The starting design was an 81-residue minibinder that laid its first strand along the edge of a sheet in its target, a DUF5615 domain-containing protein from unclassified Verrucomicrobiota. All structures and binding effects described here were inferred by computation, not observed.

Target: MKFLVDAQLLPALVRWLREAGHEAGHVEDVGLREGGDSAIWTHALQSGAAVVTKDEDFAARSAQAATAPVIVWLRIGNTTNRALRAWIEPRLPGISGLLAQGSRLVEVV

Starting binder: MMSVREIERRIREIFERARRNGTFILISLTRDGRLRVLEVDRSGVILARLEAPRDPWPVVQEIRDRLVREFRRRARRRRRR

Predicted structure:
């Protein structure tokens, strides 16, 4: 699965996704740091990437749109890199499985 | 046909299982608009599931958001000292 990690999430998450065997990039790496939600949306659709975000409004818009990128919505608050890694790593197999089964939105609690 | 009240009860059961078992909750929306609430372990095995009918997604979404906020609040409290 190809992931595009949103600006509010740490670049280290890209590394952890790659270590887990996924293709991943950060919005900063593709020149979208200041592009806003519309630019991220368009890039993800064009590249076939799932957007990894903490933004509730982004996830809600995607869930209601007829055409939207796949969203992985992380429902975690502000945290350290270590806490984020410990939180996301055990959840990755389940997330990957749901995306492979054709989920268009995965909300991670 | 499953009522809204029954859907809420089943979602609460899955959340309580996850808390008791130390497992994870994933909530997915399929491309055809069905909500799935899942208890999943660290290997990705689904331990419990609820699949709501395609309708009533809007009502179930509101219940889901409320229960997820309650669940996150409890998880955040445990991380504070």
């Amino acid at each position: 699965m190809k992931f595009l990690v949103d600006a509010q999430l740490l670049p280290a998450l890209v590394r952890w996704l790659r270590e887990a065997g996924h293709e991943a990039g950060h919005v900063e790496d593709v020149g979208l740091r200041e592009g806003g939600d519309s630019a991220i949306w368009t890039h993800a659709l064009q590249s076939g990437a799932a957007v990894v975000t903490k933004d509730e409004d982004f996830a809600a818009r995607s869930a209601q749109a007829a055409t939207a990128p796949v969203i992985v919505w992380l429902r975690i608050g502000n945290t350290t890199n270590r806490a984020l890694r410990a939180w996301i790593e055990p959840r990755l197999p389940g997330i990957s499985g749901l995306l492979a089964q054709g989920s268009r939105l995965v909300e991670v609690v | 046909m499953m009522s809204v009240r029954e859907i809420e009860r089943r979602i609460r059961e899955i959340f309580e299982r996850a808390r008791r078992n130390g497992t994870f909750i994933l909530i997915s929306l399929t491309r055809d608009g069905r909500l799935r609430v899942l208890e999943v372990d660290r290997s990705g095995v689904i331990l419990a599931r609820l699949e709501a009918p395609r309708d009533p997604w809007p009502v179930v979404q509101e219940i889901r958001d409320r229960l997820v906020r309650e669940f996150r609040r409890r998880a955040r409290r445990r991380r504070r000292r």

The binder's I25, I27 and L29 made backbone hydrogen bonds to the target's V109, E107, R104 and L105. Its F24, L26 and L38 rested against a target helix running through P90 to L98, while its second helix faced the charged target residues E56, R75 and E107. Each mutant was built on the current lead, and an edit was kept only if it improved the prediction.

## Mutant 1: R72→H

The binder's R72 hydrogen-bonded to the backbone of target R75, bringing the positive side chains close together. R72→H left the predicted hold on the target as it was. Histidine lay against R75 and V109, and binder I27 also reached V109. Losing the bond and easing the repulsion may have offset each other.

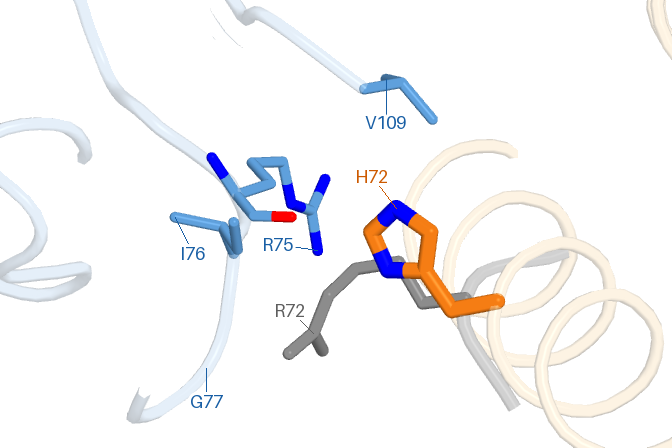
R72→H near target R75 and V109, with the old side chain gray, the new one orange and target residues blue. The close-ups each come from a single predicted structure, whose polar contacts are dashed; the description keeps to bonds found in a majority of the models.

## Mutant 2: R79→Y

Near the end of the binder's second helix, R79 had no lasting contact with the target. With R79→Y, the binder was likely on par with the current lead. Tyrosine found no partner either.

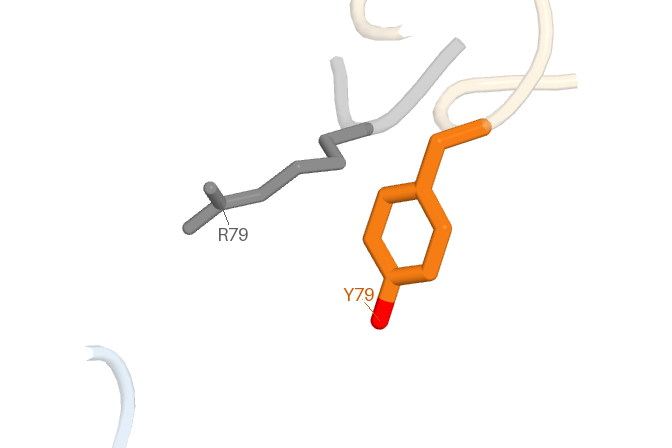
R79→Y, with the old binder laid onto the new pose and no target residue close enough to draw.

## Mutant 3: R72→A

This edit cut binder R72, the partner of target R75's backbone, down to a methyl group. The mutant was predicted to bind as well as the current lead. Alanine made no persistent contact, suggesting that neither arginine's bond nor histidine's packing offered much net benefit.

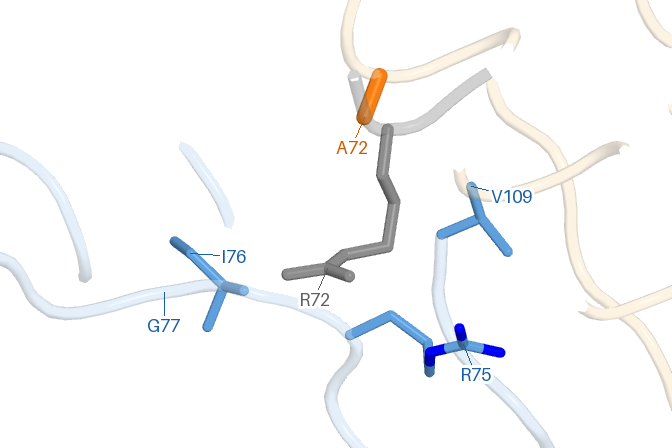
R72→A near target R75, I76, G77 and V109.

## Mutant 4: L26→V

From the binder's first strand, L26 reached target G94, I95, L98 and V108. The computed outcome for L26→V was a large loss against the current lead. Valine retained only L98, and new contacts from binder S28 to target L98 and V106 did not compensate. Valine is shorter and branches nearer the backbone, so it probably could not fill the hydrophobic space between the target's helix and strand.

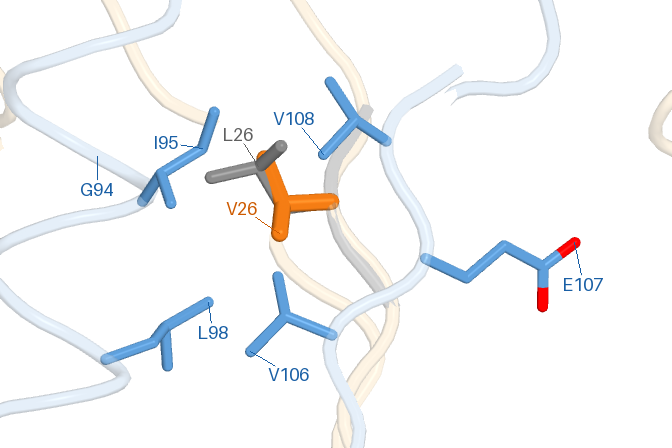
L26→V among target G94, I95, L98 and V108.

## Mutant 5: D65→Y

Binder D65, in the second helix, formed a salt bridge with target R75 but sat near the like-charged E56 and E107. D65→Y left the modelled grip about the same. Tyrosine leaned on target E56 and W73, plausibly exchanging mixed electrostatics for packing of similar worth.

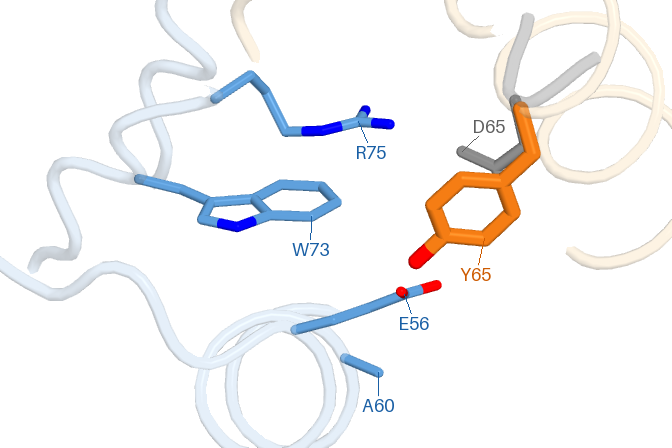
D65→Y near target E56, W73 and R75.

## Mutant 6: R42→Y

In a binder loop, R42 only grazed target P90 and P93. R42→Y was expected to be on par with the current lead. Tyrosine settled against P90 and hydrogen-bonded to target R91, and binder S28 gained L98 and V106. However, binder I25 and L26 lost their packing with V109 and I95, respectively, which may have cancelled any benefit.

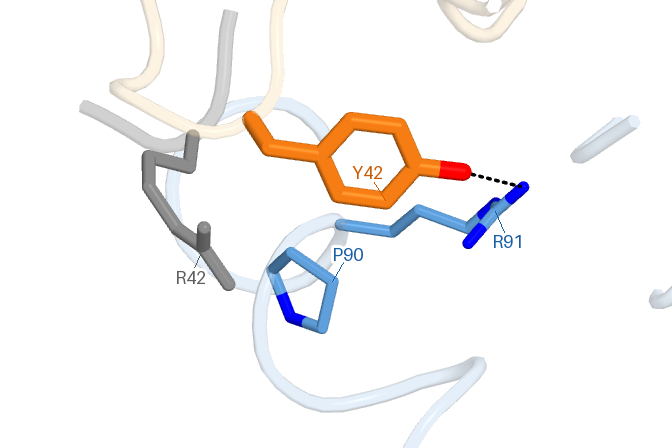
R42→Y beside target P90 and R91.

## Mutant 7: F71→L

Binder F71 rested on V109, the target's last residue, from the second helix. In the prediction, the F71→L mutant was as good a binder as the current lead. Leucine gave up the contact, so the ring probably contributed little there.

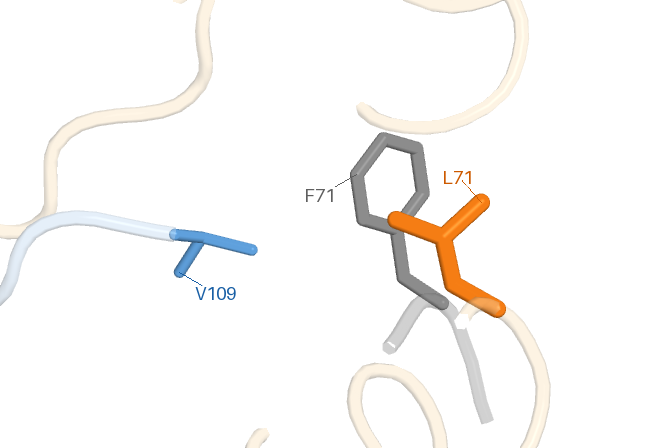
F71→L near target V109.

## Mutant 8: I25→V

The binder's strand residue I25 met target V109 through both backbone and side chain. Against the current lead, the computed result of I25→V was a wash. Valine lost the packing but preserved the backbone hydrogen bond, likely the more important part.

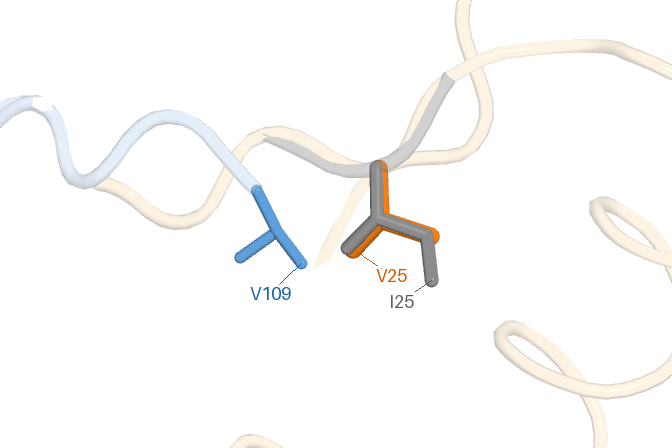
I25→V beside target V109.

## Mutant 9: R64→Q

Binder R64 lay against target E107 and formed a salt bridge with it. R64→Q left predicted binding essentially unchanged. Glutamine hydrogen-bonded to E107, so a neutral polar partner apparently sufficed.

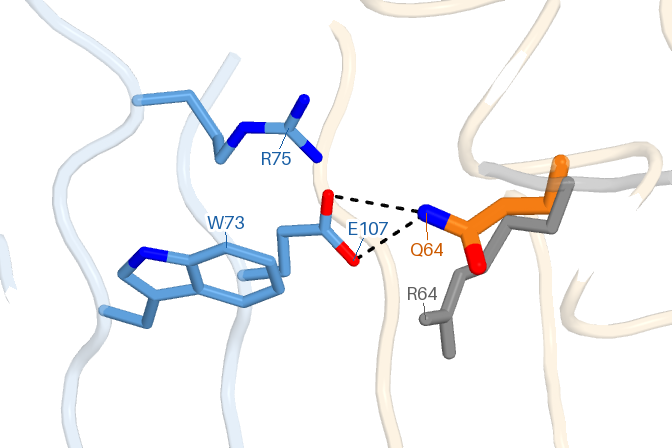
R64→Q near target W73, R75 and E107.

## Mutant 10: E62→A

E62 sat in the binder's second helix without consistently touching the target. E62→A likely made a better binder, and the mutant became the current lead. Alanine made no contact either, so the interface does not explain the gain. Its strong preference for helices may have helped the binder's own fold.

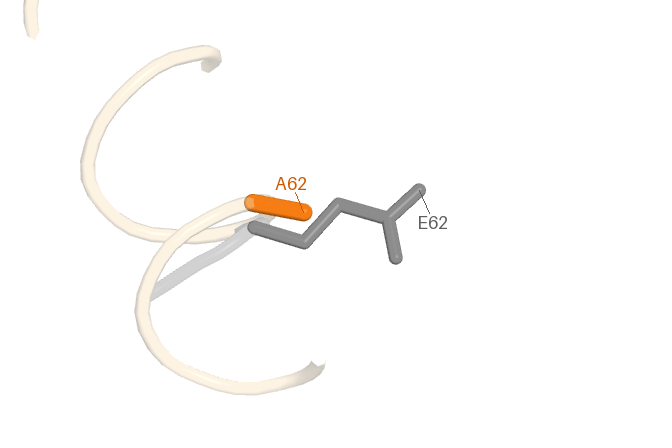
E62→A, with no target residue close enough to draw.

## Mutant 11: R36→Q

In the current lead, R36 on the binder's second strand hydrogen-bonded to target Q101. The R36→Q mutant was modelled as an equally good binder. Glutamine formed no replacement contact, suggesting that this bond was dispensable.

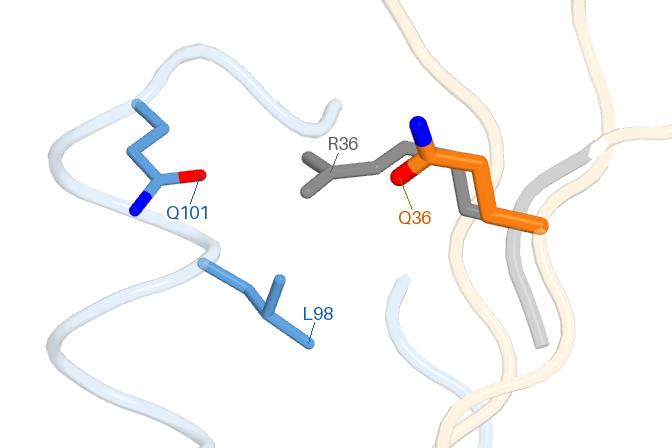
R36→Q near target L98 and Q101.

## Mutant 12: P56→Q

Binder P56, early in the second helix, had no stable partner on the target. The predicted outcome for P56→Q was a gain, and it joined E62→A in the current lead. Glutamine itself stayed clear of the target. Binder R69 and R72 no longer crowded target R75, although binder R54 approached target R104 and F71 left V109. Replacing the rigid proline may have let the helix settle with less repulsion, but these mixed changes leave the cause uncertain.

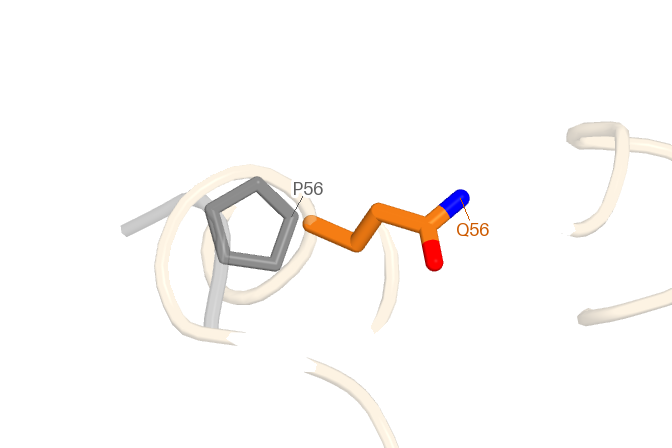
P56→Q, with no target residue close enough to draw.

## Mutant 13: L29→R

The binder's L29 nestled against target A63, R104 and L105 and paired with the backbones of R104 and L105. L29→R left the computed hold level with the current lead's. Arginine kept that pairing, still touched A63 and L105, and hydrogen-bonded to target S62. Its long carbon stem probably stood in for leucine. Elsewhere, binder S28 and R31 lost bonds to target S103 and G102, while R54 left R104 and R72 again neared R75.

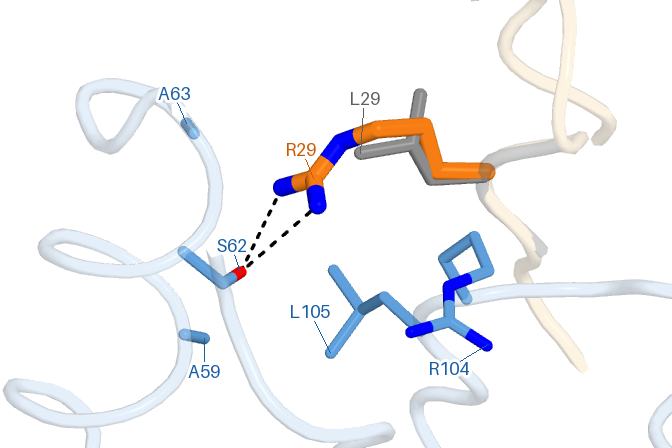
L29→R among target S62, A63, R104 and L105.

## Mutant 14: S28→A

In the current lead, binder S28 hydrogen-bonded from the first strand to target S103. S28→A was likely neither better nor worse for binding. Alanine merely brushed target L98, S103, L105 and V106. Binder R36 also lost a bond to S103, and D65 no longer sat near target E56. The bonds to S103 appeared to matter little.

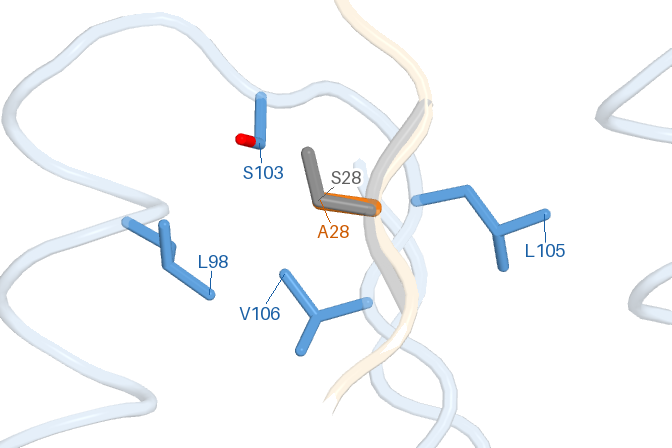
S28→A near target L98, S103, L105 and V106.

## Mutant 15: P53→A

P53, in the loop before the binder's second helix, did not engage the target. The P53→A mutant was predicted to match the current lead. Alanine also stayed out of the interface, and removing this proline brought no evident benefit.

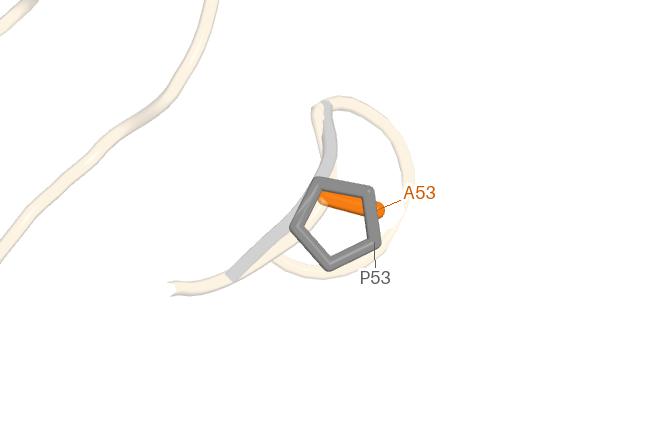
P53→A, with no target residue close enough to draw.

## Mutant 16: R31→N

The binder's loop residue R31 shared a backbone hydrogen bond with target G102 and lay along R104. Relative to the current lead, R31→N was a draw in the prediction. Asparagine kept the backbone bond and added a side-chain bond and packing to G102. Losing the R104 contact and binder R36's bond to target S103 may have balanced this.

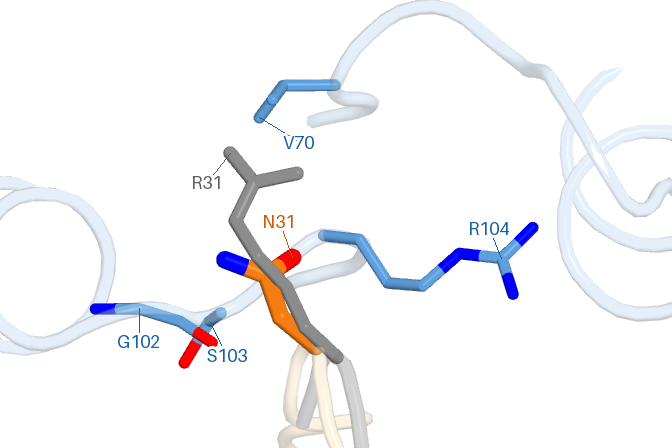
R31→N near target G102, S103 and R104.

## The final design

The best design carried P56→Q/E62→A. It was predicted to bind better than the start, with a confidently modelled interface.

Final binder: MMSVREIERRIREIFERARRNGTFILISLTRDGRLRVLEVDRSGVILARLEAPRDQWPVVQAIRDRLVREFRRRARRRRRR

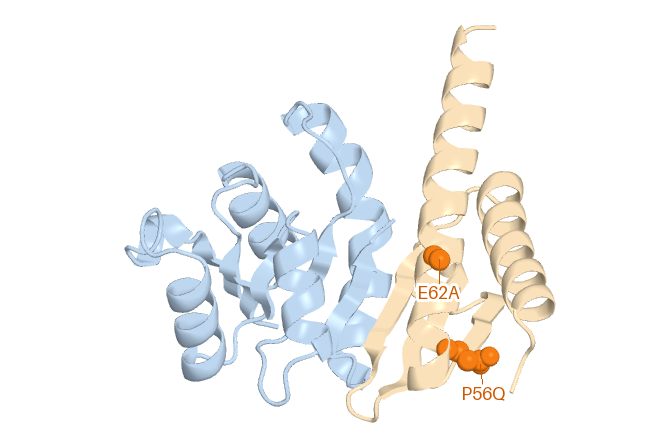
The final complex, with the target pale blue, the binder pale orange and the side chains that differ from the start as orange spheres.

## What this target wants

The predictions favor a binder strand paired with the target's edge from R104 to V109, through the backbones of binder positions 25, 27 and 29, with 31 reaching G102. Side chains there had some latitude: valine served at 25, arginine at 29 and asparagine at 31.

The clearest preference was at binder position 26, for a hydrophobic side chain with leucine's reach toward target G94, I95, L98 and V108. Shortening it to valine is the edit to avoid. The binder's nonpolar F24, I27 and L38 also lined the interface, though none was varied.

Around target E56, R75 and E107, the predictions were forgiving: binder position 64 accepted arginine or glutamine, 65 aspartate or tyrosine, and 72 arginine, histidine or alanine. New contacts alone brought no predicted gain. With the strand pairing and L26 in place, the predictions instead favored glutamine at 56 and alanine at 62, both in the binder's second helix and away from direct contact with the target.